Mutational analysis of a minibinder against Altered inheritance of mitochondria protein 1

The starting design is a 64-residue minibinder that lays its third strand alongside a strand of its target, Altered inheritance of mitochondria protein 1 from Saccharomycetales. All structures and binding outcomes here are computer predictions, not measurements.

Target: MFRSLARKLPQARLGRRFLSSDMDEYETMIYKKLAQELEPSNLSVRDISGGCGSMFAINIESPKFKGLPMIKQHRLVNELLKDEIAKWHGLQLKTKAKK

Starting design: QKYIVISILEEEESPNTITFIVDLYDRENDEPLEVMFLFKLYPGESEEDIIREFRRELRRFLNQ

Here is the predicted structure of the unmutated complex.
């Protein structure tokens, strides 16, 4: 189920291309949801489980975090993505308020 | 090495979720940074399994 770390480089699987550096459709859906709700100045969303959809890394910088301690910034993202996070095994989340 | 680990705090926010709050210093941007690593505890998994997964993911983060 999970892809190994060696599969971060493009590898063939049923119907996929060797290069996997582009966001897939699911990553794009997550990206768009965060972009619409938090209006970030900087945002990245990556499946870090090798394409298995079980572990995600999210980096987000947003003016919506202004004045919030980091724990509350994390909570805002967790609430927005609660239905998706319920499907994931894990999440690595980095938030920033200013820049 | 881009990051320096300052502290790690483990919290169990719910019966099936373990969170690690990692305080770091970001040497590239010369600023403090806090990263949350959240893991779901599935039936048949132990806390030791999650700690092992966390250590693996933290190492990966620190080496990027």
């Amino acid at each position: 189920m999970f892809r190994s770390l060696a599969r971060k480089l493009p590898q063939a699987r049923l119907g996929r291309r060797f290069l996997s550096s582009d966001m897939d459709e699911y990553e794009t859906m997550i990206y768009k949801k965060l972009a619409q709700e938090l209006e970030p100045s900087n945002l990245s969303v990556r499946d870090i489980s090798g394409g298995c959809g079980s572990m995600f890394a999210i980096n987000i910088e947003s003016p919506k975090f202004k004045g919030l301690p980091m724990i509350k910034q994390h909570r805002l993202v967790n609430e927005l993505l609660k239905d998706e996070i319920a499907k994931w095994h894990g999440l690595q989340l980095k938030t920033k308020a200013k820049k | 090495q881009k990051y320096i680990v300052i502290s790690i705090l483990e919290e169990e926010e719910s019966p099936n979720t373990i969170t690690f709050i990692v305080d770091l210093y970001d040497r590239e941007n010369d600023e403090p940074l806090e990263v949350m690593f959240l893991f779901k505890l599935y039936p048949g998994e132990s806390e030791e399994d999650i700690i092992r997964e966390f250590r693996r993911e933290l190492r990966r983060f620190l080496n990027q």

Binder residues Met36, Leu38 and Lys40 form backbone hydrogen bonds with target Leu93, Leu91 and His89, respectively. Side chains from this strand also reach the target's helices, while the binder's helix touches target Ile48, His89 and Gln92. Mutations are always in the binder, and each variant is compared with the reference, the best design so far.

1. Glu31Lys reverses the charge of a third-strand residue that forms a salt bridge with target Lys96. Relative to the reference, it is predicted to strongly disfavor complex formation. No reliable bound arrangement emerges, plausibly because two lysines repel where opposite charges attracted.

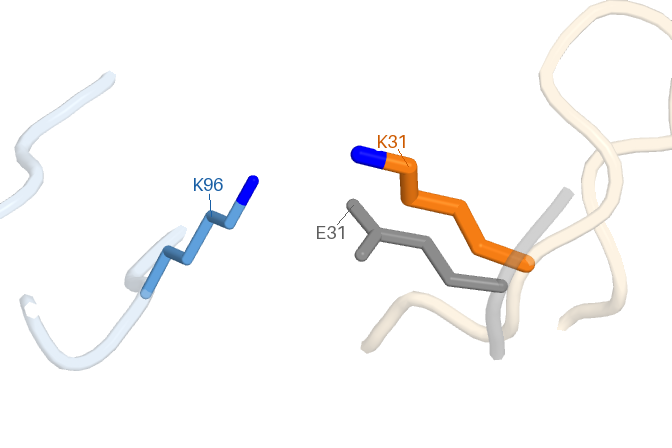
Glu31Lys beside target Lys96, with the old side chain gray, the new one orange and the target blue. The close-ups each come from a single predicted structure, whose polar contacts are dashed; the text follows the consensus of the predictions, so the two can differ.

2. Glu31Leu replaces the same partner of target Lys96 with a nonpolar residue. Introducing it decreases predicted affinity. Leu31 finds no lasting contact, and a new salt bridge between binder Glu13 and target Arg75 apparently fails to compensate. Removing the attraction thus seems costly, though less so than reversing it.

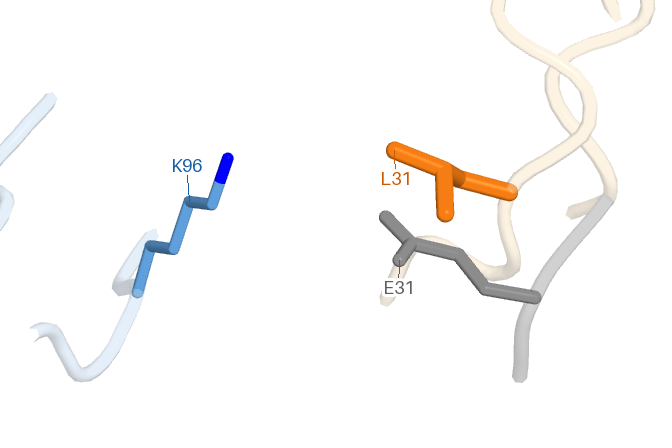
Glu31Leu beside target Lys96.

3. Met36Leu alters a central strand residue that rests against target His74, Leu91 and Leu93. The variant is expected to be a much weaker binder. It cannot be placed on the target with confidence. Both residues are hydrophobic, so the likely problem is shape: branched leucine may not fit where a flexible, unbranched chain does.

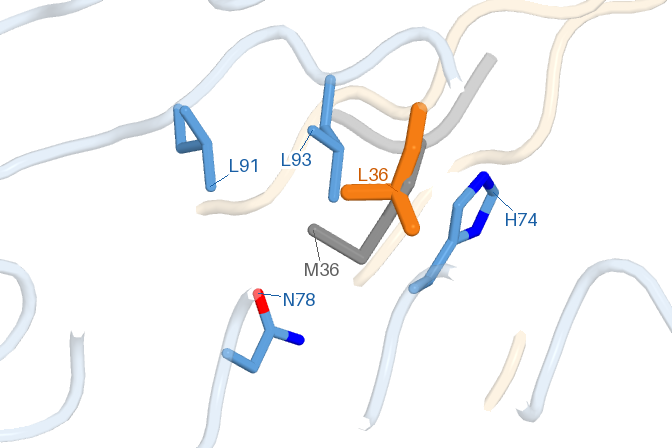
Met36Leu among target His74, Asn78, Leu91 and Leu93.

4. Leu38Met + Glu45Met + Glu53Leu changes the strand partner of target Leu91, a loop residue grazing target His89, and a helix residue hydrogen-bonded to that histidine. In the model, the combination disfavors complex formation. Met38 adds packing against target Ile85, Gly90 and Leu91, but Met45 and Leu53 make no stable contact. Binder Tyr42 gains a hydrogen bond, while binder Lys40 loses part of its bonding. Lost polar contacts may outweigh the packing, although no single mutation can be blamed.

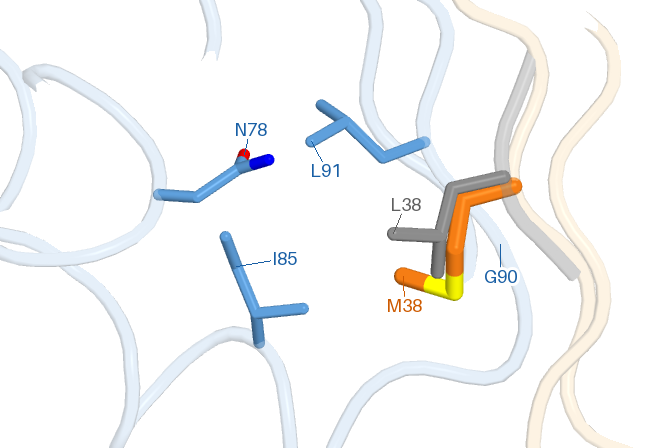
Leu38Met with target Asn78, Ile85, Gly90 and Leu91.

5. Val35Ile enlarges a strand residue that only brushes target His74, Gln92, Leu93 and Lys94. The mutation leaves computed affinity unchanged and is not kept. Isoleucine makes similarly faint contacts, suggesting that its extra methyl group has little to fill.

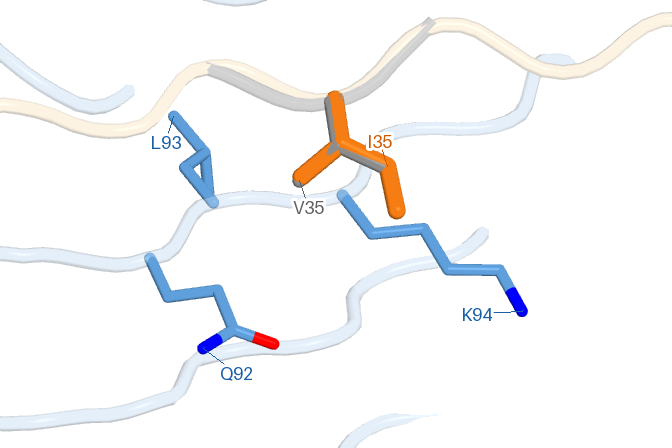
Val35Ile near target Gln92, Leu93 and Lys94.

6. Leu33Ile moves the branch point of a strand side chain lying against target Lys94. The variant is a stronger predicted binder and becomes the reference. Ile33 touches the same lysine, so the contacts do not explain the gain. Isoleucine's general preference for β-strands may contribute.

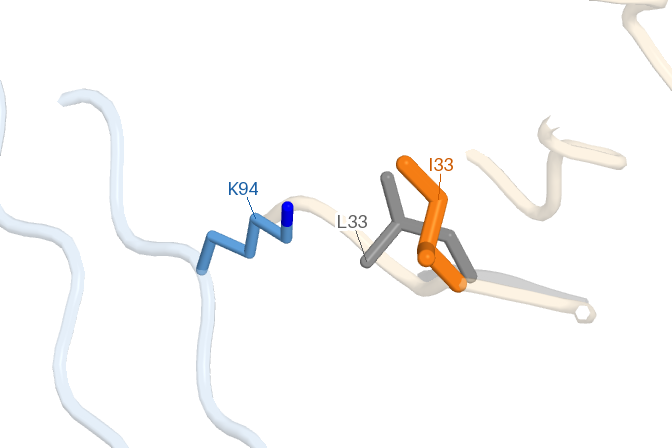
Leu33Ile beside target Lys94.

7. Phe37Trp enlarges an aromatic strand residue resting on target Gln92. Relative to the reference, it is predicted to favor complex formation, and it is carried forward with Ile33. Trp37 retains the packing and adds a hydrogen bond to the glutamine. The indole probably suits this polar partner because it offers both a broad face and an NH donor.

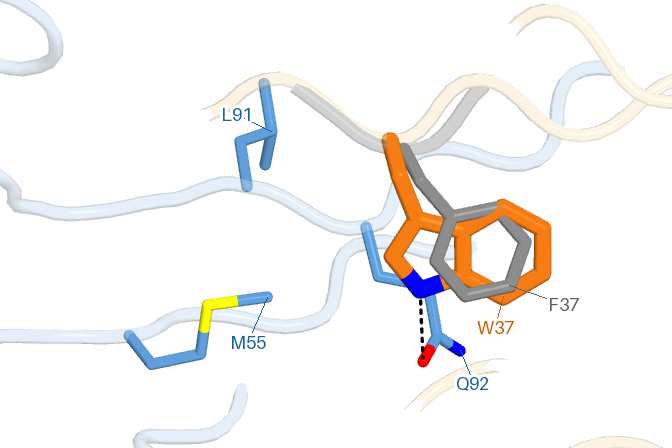
Phe37Trp with target Met55, Leu91 and Gln92.

8. Glu34Ser shortens a strand residue that leans on target Met70 and His74. Introducing it leaves modelled affinity about the same, and the reference stands. Ser34 keeps only the methionine contact, implying that neither the charge nor the histidine packing contributes much.

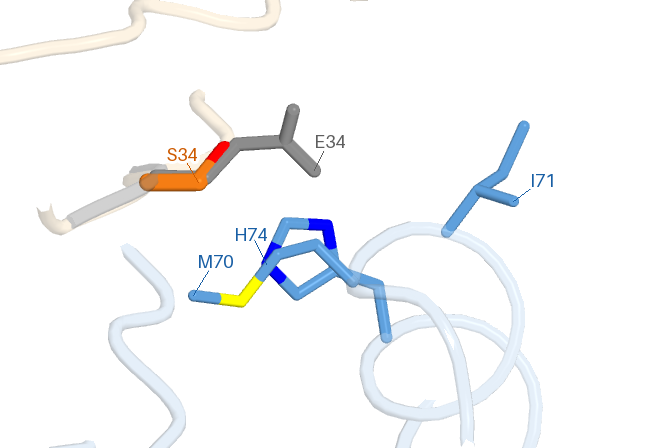
Glu34Ser near target Met70, Ile71 and His74.

9. Glu31Trp + Lys40Ser + Ile50Leu alters both ends of the third strand and the helix. Binder Glu31 pairs with target Lys96, binder Lys40 hydrogen-bonds to the backbone of target Ile85, Ala86, Trp88 and His89, and binder Ile50 skims that histidine. The variant is computed to be a far weaker binder. No dependable complex is obtained. Tryptophan cannot form the salt bridge and serine lacks lysine's reach, so either may contribute, but the effects cannot be separated.

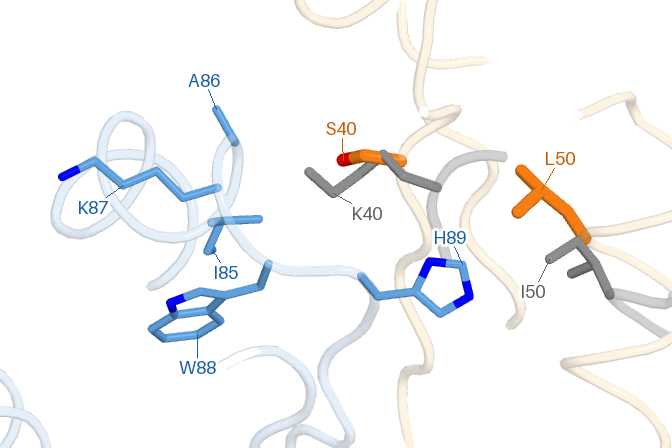
Lys40Ser and Ile50Leu with target Ile85, Ala86, Lys87, Trp88 and His89.

10. Glu53Asp removes one methylene group from the helix residue hydrogen-bonded to target His89. In the prediction, it strongly disfavors complex formation. Asp53 scarcely reaches the histidine and the binder shifts, losing contacts through its Glu34 and Lys40 while its Tyr42 bonds to the backbone of target Trp88. With charge preserved, shorter reach is the likely cause.

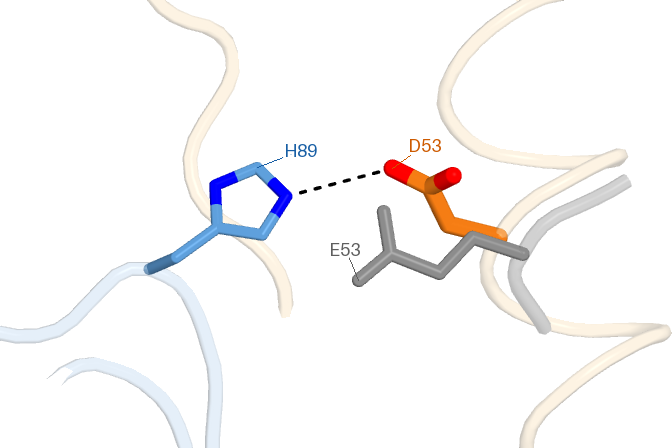
Glu53Asp beside target His89.

11. Tyr42Ile replaces an aromatic loop residue lying against target His89. The mutation sharply decreases predicted affinity. Ile42 makes no persistent contact, and binder Glu34 and Leu38 lose packing, although binder Glu45 gains a hydrogen bond to the histidine. A short, branched side chain probably cannot span the gap from this loop.

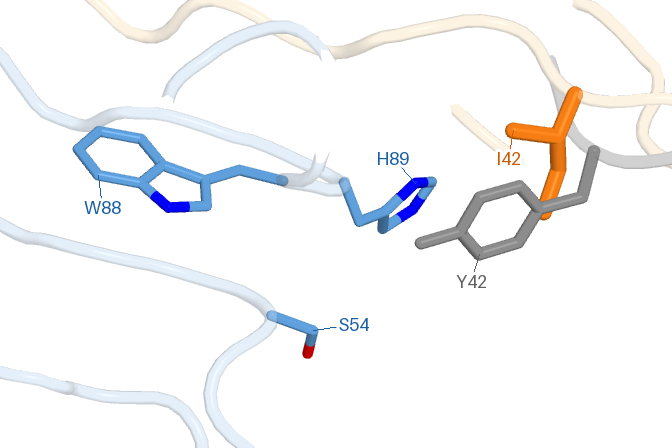
Tyr42Ile with target Ser54, Trp88 and His89.

12. Leu9Arg + Tyr42Gln + Glu57Tyr changes a first-strand residue without stable target contacts, the same loop partner of target His89, and a helix residue grazing target Ile48 and Met55. The variant is expected to be a stronger binder, and all three mutations enter the reference. Arg9 stays unengaged, Gln42 preserves the histidine packing, and Tyr57 settles against target Ile48 and Met55. Binder Glu45 now hydrogen-bonds to target His89 in place of binder Glu53, while binder Leu38 and Lys40 lose some contact. Covering a hydrophobic patch with a ring is a plausible explanation, but no variant isolates it.

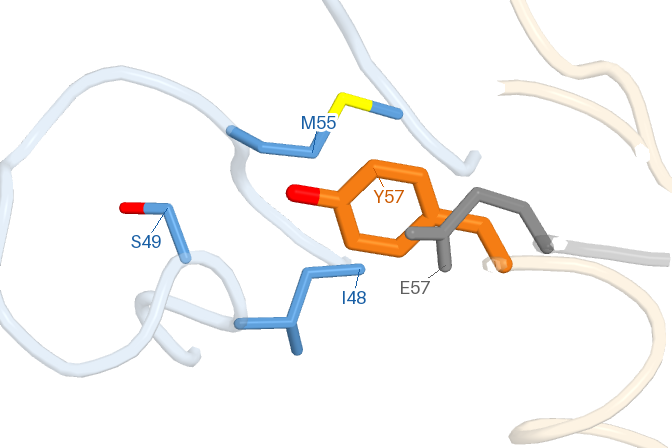
Glu57Tyr with target Ile48, Ser49 and Met55.

13. Met36Glu places a charge where methionine contacts target His74, Asn78, Leu91 and Leu93. Relative to the reference, modelled complex formation seems unaffected, and methionine stays. Glu36 keeps the backbone pairing and exchanges the leucine packing for hydrogen bonds to target His74 and Asn78. Set beside Met36Leu, this suggests that a flexible shape matters more than hydrophobicity at this partly polar site.

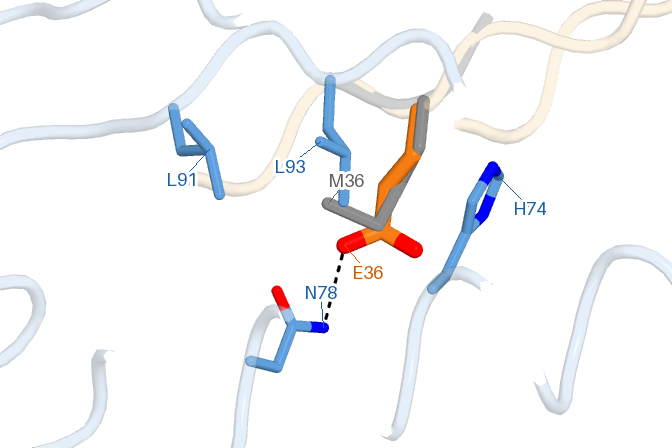
Met36Glu among target His74, Asn78, Leu91 and Leu93.

14. Glu34Ser returns in a reference where the glutamate rests only on target Met70. It again leaves predicted affinity unchanged and is not adopted. Ser34 keeps that contact and its backbone bonds to target His74, so the longer side chain appears dispensable.

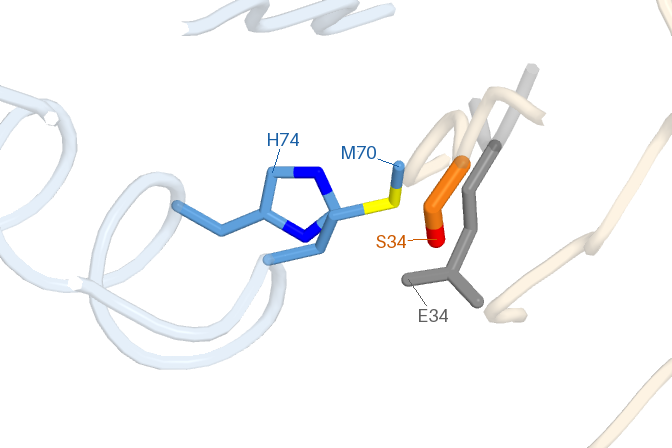
Glu34Ser with target Met70 and His74.

15. Leu38Val shortens the strand residue whose backbone pairs with target Leu91. The variant is a weaker binder in the model. The pairing survives and binder Lys40 regains a backbone bond to target His89, but binder Met36 and Lys40 lose packing against target Leu91 and Ile85, respectively. Leucine's shape may help to seat its neighbors.

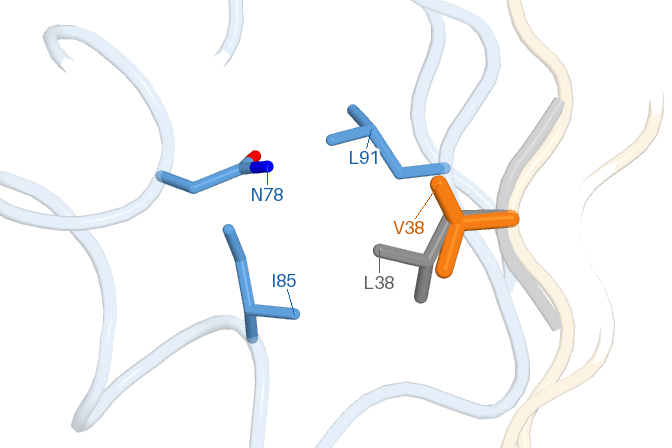
Leu38Val near target Asn78, Ile85 and Leu91.

16. Leu24Met + Glu34Ser + Phe39Ile changes an unengaged second-strand residue and the third-strand partners of target Met70 and Met55. The combination is predicted to leave complex formation unaffected and is not kept. Met24 stays unengaged, Ser34 behaves as in variant 14, and Ile39 contacts target His89 instead of Met55. Binder Leu38, Lys40 and Glu53 recover contacts while binder Glu45 loses its hydrogen bond, so gains and losses may cancel.

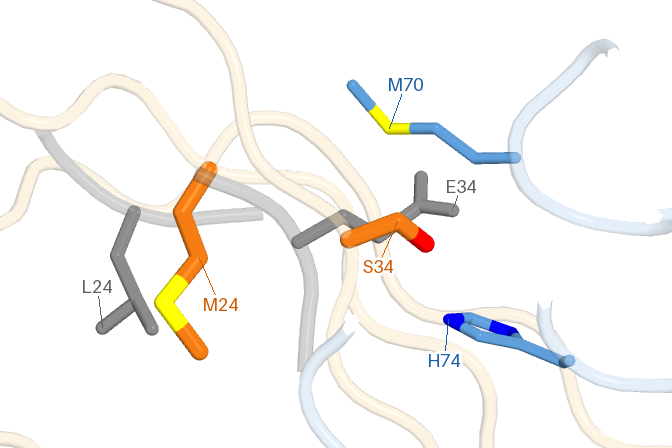
Glu34Ser and Leu24Met with target Met70 and His74.

17. Asn29Glu adds a negative charge at a loop position with no lasting target contact. Computed affinity is unchanged, and the reference stands. Glu29 also finds no partner, which probably explains the indifference.

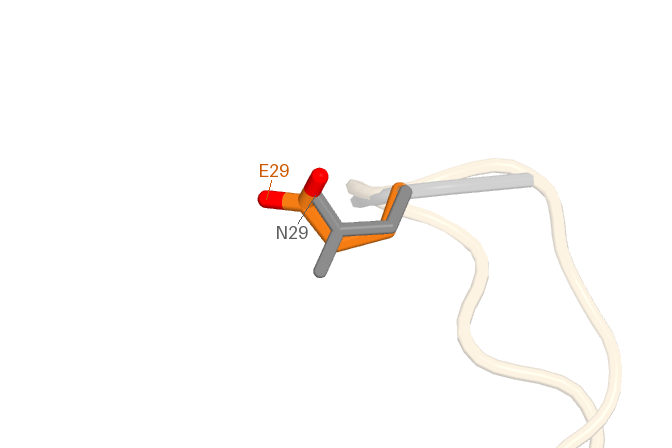
Asn29Glu, with no target residue close enough to show.

18. Ser7Arg adds a long, positive side chain at a first-strand position outside the interface. The variant is predicted to be an equally effective binder and is not retained. Arg7 makes no stable contact, presumably because it lies too far from the target.

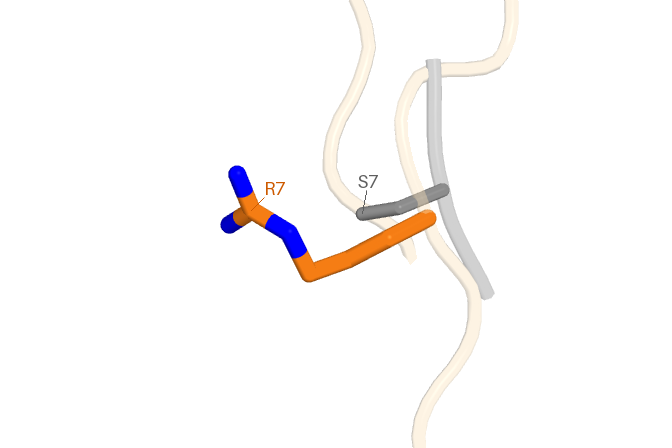
Ser7Arg, with no target residue near enough to draw.

The best design is variant 12, carrying Leu9Arg + Leu33Ile + Phe37Trp + Tyr42Gln + Glu57Tyr. It is predicted to bind far better than the starting design, with a confidently modelled interface.

Final design: QKYIVISIREEEESPNTITFIVDLYDRENDEPIEVMWLFKLQPGESEEDIIREFRRYLRRFLNQ

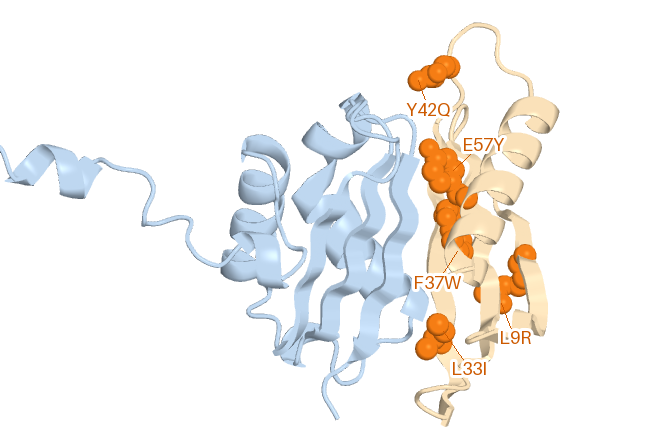
The final complex, with the target pale blue, the binder pale orange and the mutated side chains as orange spheres.

The predictions favor a binder strand that pairs through positions 36, 38 and 40 with target Leu93, Leu91 and His89. Along it, they favor glutamate at 31 for target Lys96, isoleucine at 33, flexible methionine or glutamate at 36, tryptophan at 37 for target Gln92, and leucine at 38. Lysine at 40 appears to anchor the strand's end, and tyrosine at 57 covers target Ile48 and Met55, though both positions are tested only in combination. Around target His89, the preference is for reach: tyrosine or glutamine at binder position 42 and glutamate at 53.

Binder positions 7, 29, 34 and 35 tolerate the substitutions tried. The predictions argue against a positive or nonpolar residue at 31, leucine at 36, valine at 38, isoleucine at 42 and aspartate at 53, even though several of these changes look conservative.